Side-chain swaps in an antibody Fv against the acetyltransferase YjcF

The target was YjcF, a GNAT family acetyltransferase from Alkalibacterium, possibly a single domain of the full protein.

Target sequence: MKFRMTTDLDSSIYKDALDIRRAVFINEQHVEESLEIDELENQTVHLVGYLNETPCCTARLYKKPDHSLKIQRVAVLKEYRDKKLGKDLLAKIESLAEVHWQSSLMVLDSQDHAIPFYKSCGFEVSGDGFLDAGIPHHFMYKKITEQ

The site lay mostly on strands and their adjoining loops, and the binder was an antibody Fv.

Starting heavy and light chains: VH: EVQLQQSGPELVQPGASVKISCKTSGYTFTQYFVHWVKQSHGKSLEWIGGIFPLISLTSYKQSFKDKATLTVDKSSSTAYMELNSLTSEDSAVYYCATGGFLYWGQGTLVTVSA VL: DILLTQSPAILSVSPGERVSFSCRASQSISTDLHWFQQRINGSPRLLIEYATKLQSGIPSRFSGSGSGTDFTLTINSVESEDIADYYCQQSYRQPLTFGSGTKLEIK

The two are predicted to dock like this:
């Protein structure tokens, strides 16, 4: 799988990211567009994974000013699930954080049903559960250790 | 309301150590780095390092690795910086900051007398 | 380490004038550049995140531009409360670094 990333909202990479996010979050999960597409779009890095030039998965990476990496908007198109592309996506994100940005920590807010997936990627759960848009979530983190 | 309250001014002798506190409130202390910044008189701001309180994960600027030690007390939502082997070059105002540098303490003046 | 060079060191202008602050990075930092104001005896105050994003509660006369290595903070019409030192800071790569600062004076 080849990965491309951008901060440019006029790029085809961003269009591909949005197409995946609309399909997964808005159409499939019924998230309101005003909640899905927010004011952080131009402050974040948009990562898209491609199989044979076809966009199939995405994540939005918020490089926080404190230099931790917040992972958001992780999505794999329905027809590409069961190919372990989510794990490949998270492995790429960790590589970018370690090698490209020299970050020491990745964080995310996981929907409770996705906690087993993120645990399989080496994330740990912390703190009490909370609601975001009526959906149960937990904070999760992964320390990035050098090799 | 997010608040960072630092300990008061320190007047110390060369060779001594000082421990500055930064008591926080109004946000989830364990989920944000606390950063420390030095400002010498008439000089710019210099990043010392940061600590992620949940797991006490520290990162330091190389020039401060042997000078500063960052710790936290999660039960009191307080971050600490200890400066050791003080010299006149350590005389400065020291700030704590969190929320991606959105929230800052009021600063702690450290004066190392000759 | 990524060096941030601010110029000029001092800006002296009249009330109502437009002023621009320059920050140049020693290597590309994308848009990971932030601007701070520090009034005398005060703590730094975040003005702009990610080169262009005005922080909540900051007057609209402040704006930021640039990417890569060259960045600008602009005050469209300077007011007396804007007397302060102004710093840029990068978060692209550790160690986090600040520029040397530009002092704004009002004639």
């Amino acid at each position: 799988m080849k990965f491309r990333m951008t901060t440019d909202l006029d790029s085809s990479i961003y269009k591909d990211a949005l197409d995946i996010r609309r399909a997964v979050f808005i159409n499939e999960q019924h998230v309101e567009e005003s909640l899905e597409i927010d004011e952080l779009e131009n402050q974040t890095v948009h990562l898209v994974g491609y199989l044979n030039e076809t966009p199939c998965c995405t994540a939005r990476l918020y490089k926080k000013p404190d230099h931790s990496l917040k992972i958001q908007r992780v999505a794999v198109l329905k027809e590409y699930r069961d190919k372990k592309l989510g794990k490949d996506l998270l492995a790429k994100i960790e590589s970018l954080a370690e090698v490209h940005w020299q970050s020491s920590l990745m964080v995310l807010d996981s929907q409770d049903h996705a906690i087993p997936f993120y645990k399989s990627c080496g994330f740990e759960v912390s703190g009490d559960g909370f609601l975001d848009a009526g959906i149960p979530h937990h904070f999760m983190y992964k320390k990035i250790t050098e090799q | 309301e997010v608040q960072l309250q630092q300990s008061g001014p320190e007047l110390v002798q060369p060779g001594a150590s000082v421990k500055i506190s930064c008591k926080t409130s109004g946000y989830t202390f364990t989920q944000y780095f606390v950063h420390w910044v030095k400002q010498s008189h008439g000089k710019s701001l210099e990043w010392i390092g940061g600590i992620f309180p949940l797991i006490s994960l520290t990162s330091y600027k190389q020039s401060f690795k042997d000078k500063a030690t960052l710790t936290v007390d999660k039960s009191s939502s307080t971050a600490y910086m200890e400066l050791n082997s003080l010299t006149s070059e350590d005389s400065a105002v020291y700030y704590c900051a969190t929320g991606g540098f959105l929230y800052w303490g009021q600063g702690t003046l450290v004066t190392v007398s000759a | 380490d990524i060096l941030l060079t601010q110029s000029p060191a001092i800006l002296s202008v009249s009330p109502g004038e437009r002023v621009s602050f320059s920050c140049r990075a020693s290597q590309s930092i994308s848009t990971d550049l932030h601007w701070f104001q520090q009034r005398i005896n005060g703590s730094p105050r975040l003005l702009i995140e990610y080169a262009t994003k005005l922080q909540s509660g900051i007057p609209s006369r402040f704006s930021g531009s640039g990417s890569g290595t060259d960045f600008t903070l602009t005050i469209n019409s300077v007011e007396s409360e804007d007397i302060a030192d102004y710093y840029c800071q990068q978060s692209y790569r550790q160690p986090l670094t600040f520029g040397s600062g530009t002092k704004l004076e009002i004639k």

Numbering is sequential along each chain, and residues not marked heavy or light belong to the target. At the outset, the target's turn from Lys63 to His67 sat between the two antibody chains. The heavy chain covered Asp66 and a neighboring patch formed by Leu105, Phe139 and Tyr141, while the light chain reached Gln43 on one side and His100 and Trp101 on the other. All structures and binding changes here were computed, not measured.

Step 1. Heavy Phe33Glu gave a large predicted loss against the starting design. The phenylalanine, in CDR-H1, had rested against Asp66 and Leu105, and the variant could not be placed reliably on the target. The swap probably cost twice, removing a nonpolar partner for Leu105 and bringing a negative charge close to Asp66.

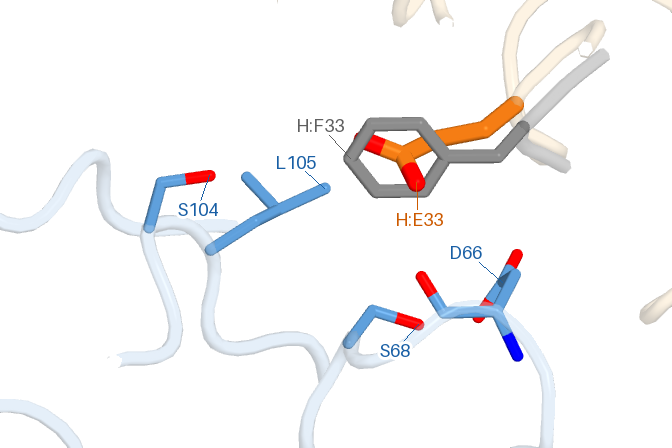
Heavy Phe33Glu beside target Asp66, Ser68 and Leu105, with the old side chain gray, the new one orange and target residues blue. These views use one predicted model apiece and draw its polar contacts as dashes; the discussion ignores those that don't recur across predictions.

Step 2. Heavy Leu57Tyr with light Lys53Leu was computed to be strongly unfavorable. Heavy Leu57 had fitted against Ser104, Leu105 and Lys143, while light Lys53 had hydrogen-bonded to Asn42 and touched Gln43. No dependable complex emerged. The tyrosine may have been too bulky, or the leucine ill suited to two amide neighbors, but the effects could not be separated.

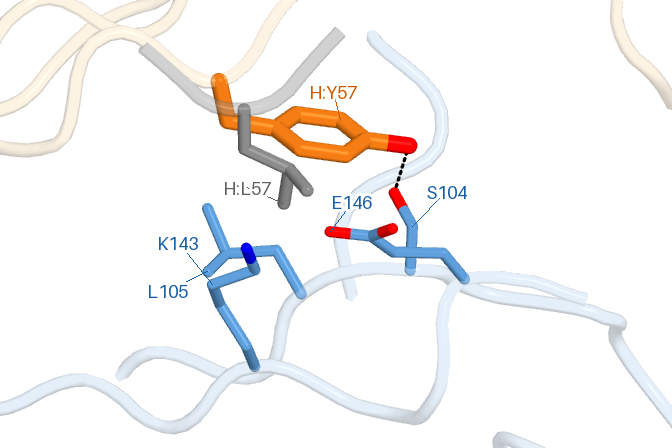
Heavy Leu57Tyr with target Ser104, Leu105 and Lys143.

Step 3. Heavy Leu54Lys made a far poorer predicted binder. This CDR-H2 leucine had lain against Ser126 and Tyr141, and with lysine the binding mode became uncertain. A charged side chain would plausibly pay to shed water here, with neither of those residues offering an opposite charge.

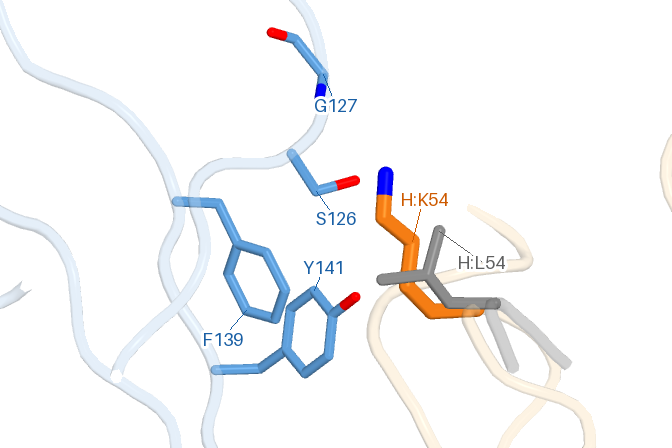
Heavy Leu54Lys, laid onto the earlier design's pose, near target Ser126, Phe139 and Tyr141.

Step 4. Heavy Phe33Val was expected to hurt badly. Once again the ring that met Asp66 and Leu105 was gone, and no convincing arrangement was found. Since valine is uncharged, repulsion could not be the whole story at this position. A short, branched side chain probably lacked the ring's reach and flat surface.

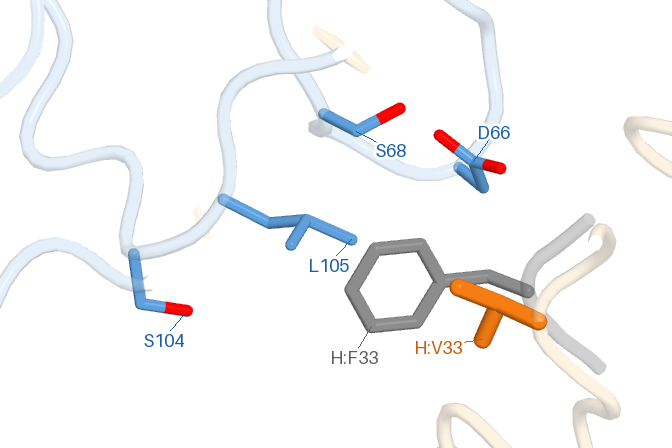
Heavy Phe33Val with target Asp66, Ser68 and Leu105.

Step 5. Light Asp32Tyr produced a predicted gain, and the variant replaced the start as the working design. In CDR-L1, a salt bridge to Lys63 gave way to packing against the same lysine. Light Ser91 gained a backbone hydrogen bond to Lys63, while light Tyr92 lost its hydrogen bonds to His67 and His100. Exposed salt bridges are often worth little in water, so covering the lysine's long hydrocarbon stem with a ring may have been the better bargain.

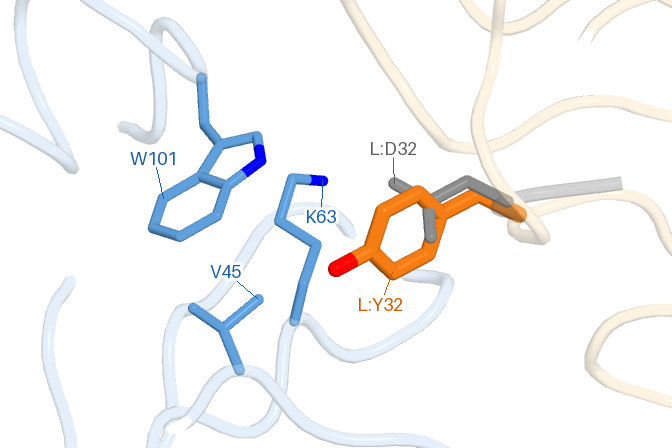
Light Asp32Tyr with target Val45, Lys63 and Trp101.

Step 6. Pairing heavy Phe52Val with light Tyr92His led to a steep predicted loss. Heavy Phe52 had covered Leu105 and Phe139, and light Tyr92 had leaned on Trp101. The variant's placement was too uncertain to assign contacts. Both swaps shrank an aromatic side chain facing nonpolar surface, so either could have been responsible.

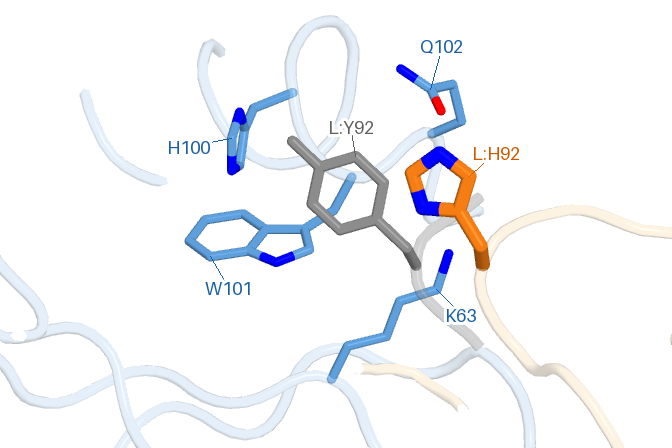
Light Tyr92His with target Lys63, His100 and Trp101.

Step 7. Heavy Phe101Leu left predicted binding essentially unchanged and was not kept. The phenylalanine, in CDR-H3, had only grazed Pro65, and the leucine made no consistent contact. This ring apparently contributed little to the interface.

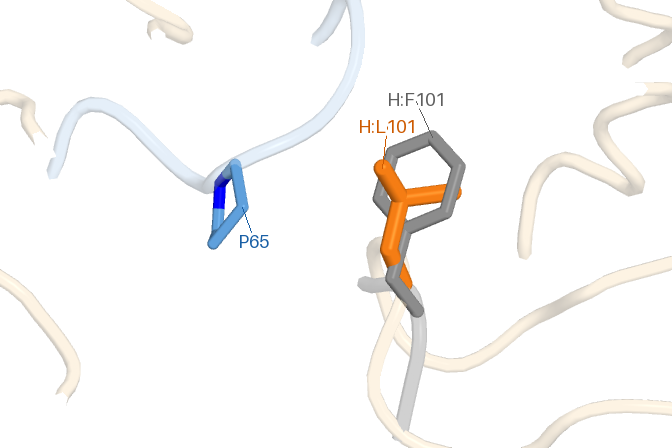
Heavy Phe101Leu near target Pro65.

Step 8. Heavy Ile55Met was computed to be highly unfavorable. The isoleucine, in CDR-H2, had sat against Tyr141, whereas the methionine variant had no well-defined position on the target. Both residues are hydrophobic, which suggests that shape mattered: a compact, branched side chain may have held a fit that a longer, more flexible one could not.

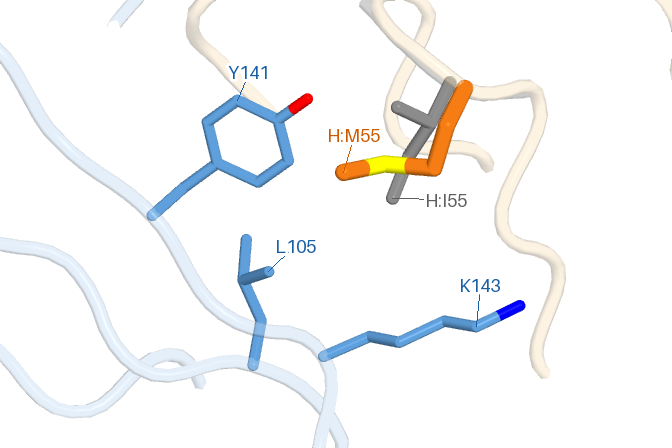
Heavy Ile55Met with target Leu105, Tyr141 and Lys143.

Step 9. Heavy Leu54Ala and light Gln94His together made a much poorer predicted binder. The alanine lost the leucine's contact with Ser126 and scarcely reached Tyr141. Light His94 still lay against His67 and also met Gln102, but the backbone hydrogen bond to His67 disappeared, while light Tyr92 regained its bond to His100. Lost packing at heavy 54 was a plausible cause, though the light-chain swap may have shared the blame.

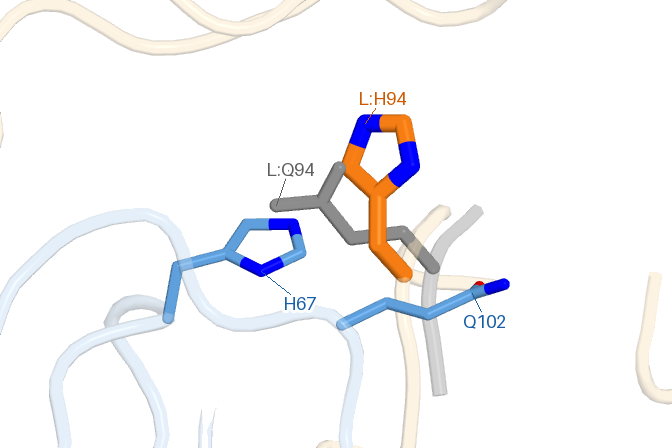
Light Gln94His with target His67 and Gln102.

Step 10. Light Lys53Gln with light Tyr92Arg was computed to be about neutral, so the working design stood. The glutamine kept the contact with Gln43 and added a hydrogen bond to it. The arginine stayed against Trp101, and it also touched His100 and bonded to its backbone. Heavy Trp47 and light Gln94 made new interactions with His67. These additions did not explain the flat result, although new hydrogen bonds often merely replace bonds to water.

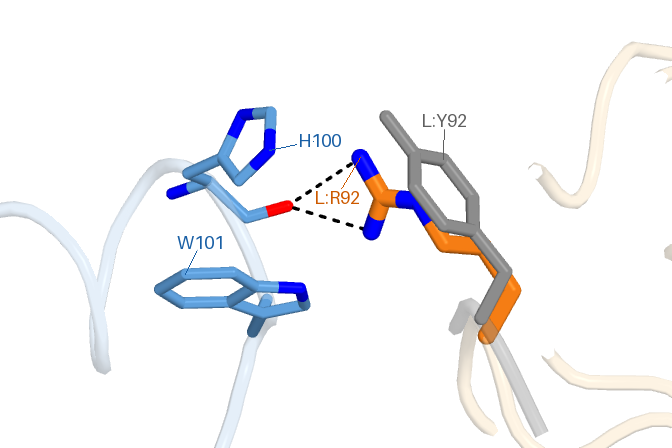
Light Tyr92Arg with target His100 and Trp101.

Step 11. Heavy Gln31His plus heavy Phe33Tyr was expected to help, and both swaps entered the working design. The histidine preserved the glutamine's packing on Phe139 and added a hydrogen bond to Ser126. The tyrosine kept a ring against Asp66, though contact with Leu105 dropped away in this model. The new bond may have contributed, but neither swap was tried alone.

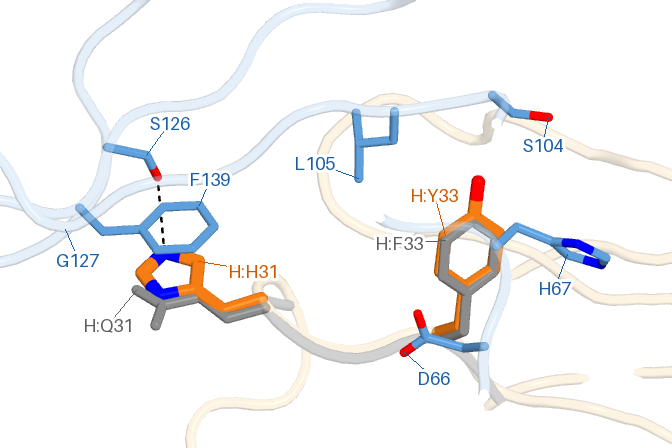
Heavy Phe33Tyr and heavy Gln31His with target Asp66, Leu105, Ser126 and Phe139.

Step 12. Heavy Tyr33Asn brought a large predicted loss. Where the tyrosine had pressed on Asp66, the asparagine only brushed Asp66, Ser68 and Leu105, and a new contact between heavy Phe52 and Tyr141 did not compensate. Charged, nonpolar and neutral polar replacements had now all fared poorly, pointing to the aromatic ring as the feature that mattered.

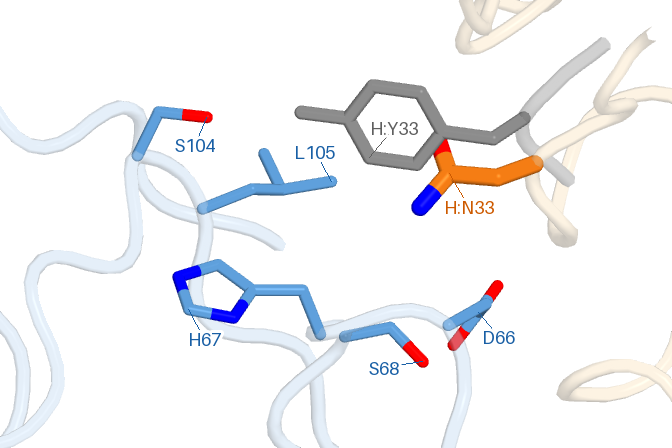
Heavy Tyr33Asn with target Asp66, Ser68 and Leu105.

Step 13. Heavy His35Leu yielded a better predicted binder and was carried forward. Like the histidine, the leucine sat against Asp66. Nearby, heavy Tyr33 gained contact with Ser68, while light His34 lost its packing on Pro65 and light Leu96 its packing on His67. The target's turn may have settled differently between the chains, but the contacts offered no clear reason for the gain.

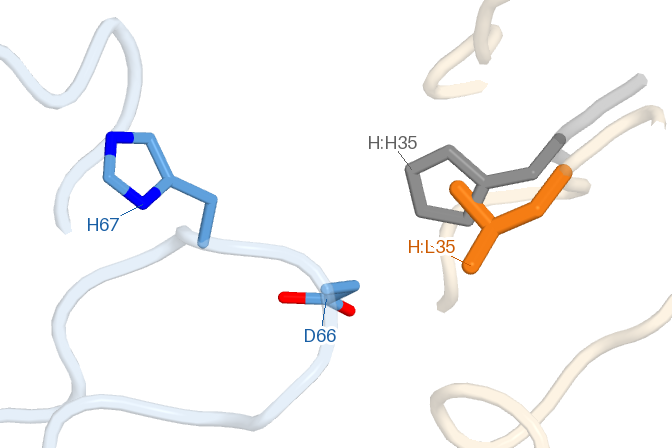
Heavy His35Leu with target Asp66 and His67.

Step 14. Heavy Leu54Trp combined with light Tyr50Gly was expected to hurt severely. The tryptophan retained Ser126 and Tyr141 and extended to Gly127, and heavy His31 and heavy Phe52 also picked up contacts. Light Tyr50, however, had spanned Gln43, Tyr62 and Pro65 and hydrogen-bonded to the Lys63 backbone, and glycine left just a faint touch on Gln43. Removing that CDR-L2 ring was the likelier cause, leaving the tryptophan's own effect unknown.

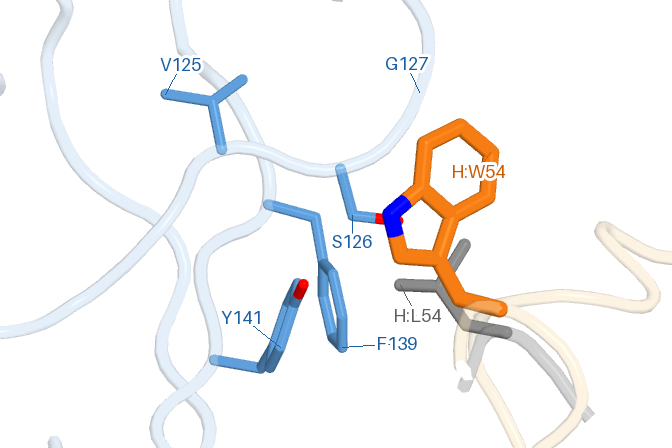
Heavy Leu54Trp with target Ser126, Gly127 and Tyr141.

Step 15. Heavy His31Tyr was computed to be unfavorable. The tyrosine still met Phe139 but lacked the histidine's hydrogen bond to Ser126. This single swap supported a role for that bond, perhaps because the smaller ring placed a polar atom at a more suitable distance.

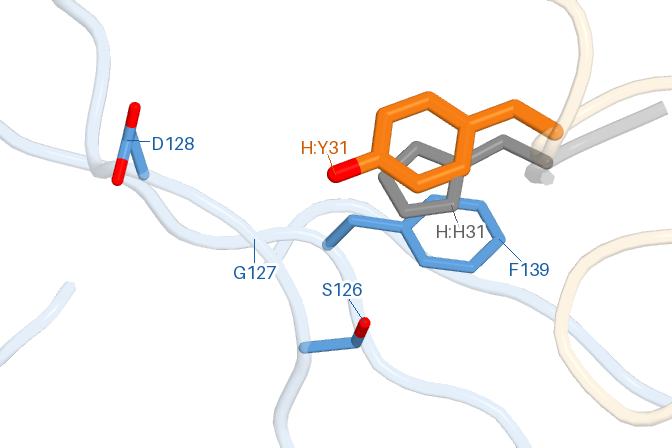
Heavy His31Tyr with target Ser126, Gly127 and Phe139.

Step 16. Heavy Ser56Gly made no appreciable difference to predicted binding and was not adopted. Although its CDR-H2 neighbors touched the target, neither serine nor glycine did so consistently, which probably explains the indifference.

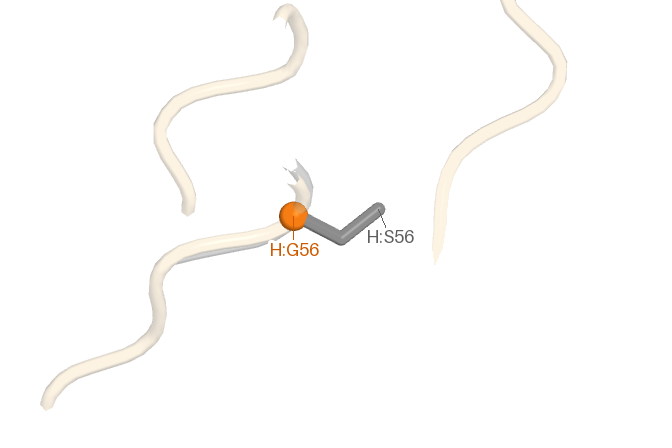
Heavy Ser56Gly, with no target residue close enough to be drawn.

The best design overall was the working design from step 13, carrying heavy Gln31His, heavy Phe33Tyr, heavy His35Leu and light Asp32Tyr. It was a far better predicted binder than the start, and its interface was modelled with confidence.

Final heavy and light chains: VH: EVQLQQSGPELVQPGASVKISCKTSGYTFTHYYVLWVKQSHGKSLEWIGGIFPLISLTSYKQSFKDKATLTVDKSSSTAYMELNSLTSEDSAVYYCATGGFLYWGQGTLVTVSA VL: DILLTQSPAILSVSPGERVSFSCRASQSISTYLHWFQQRINGSPRLLIEYATKLQSGIPSRFSGSGSGTDFTLTINSVESEDIADYYCQQSYRQPLTFGSGTKLEIK

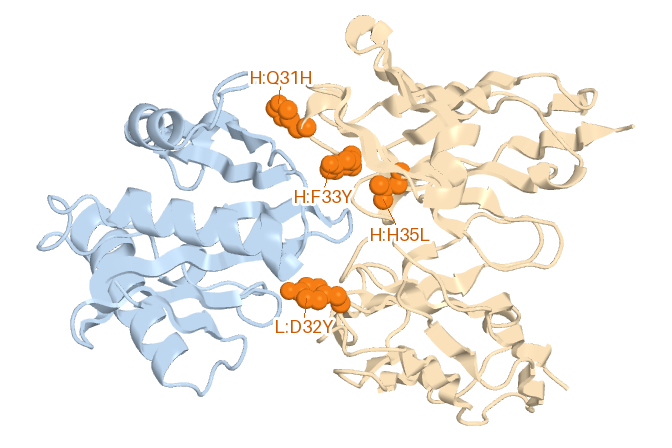
The whole final complex, with the target pale blue, the binder pale orange and side chains that differ from the start as orange spheres.

Against this target, the predictions favor aromatic side chains around the turn from Lys63 to His67. Heavy 33 wants tyrosine or phenylalanine over Asp66 and Leu105, with leucine preferred to histidine beside it at heavy 35. Light 32 does better with tyrosine against Lys63 than with an opposing charge, and light Tyr50 appears to anchor the same stretch. On the patch formed by Leu105, Phe139 and Tyr141, they favor keeping the hydrophobic set of heavy Phe52, Leu54, Ile55 and Leu57, although heavy 52 and 57, like light 50, were changed only in pairs. At the patch's edge, histidine at heavy 31 supplies both packing on Phe139 and a hydrogen bond to Ser126.

The predictions argue against removing the ring at heavy 33, putting lysine at heavy 54, or treating methionine as interchangeable with isoleucine at heavy 55. Extra polar contacts from light 53 and 92, and swaps at the peripheral heavy 56 and 101, offered no computed advantage.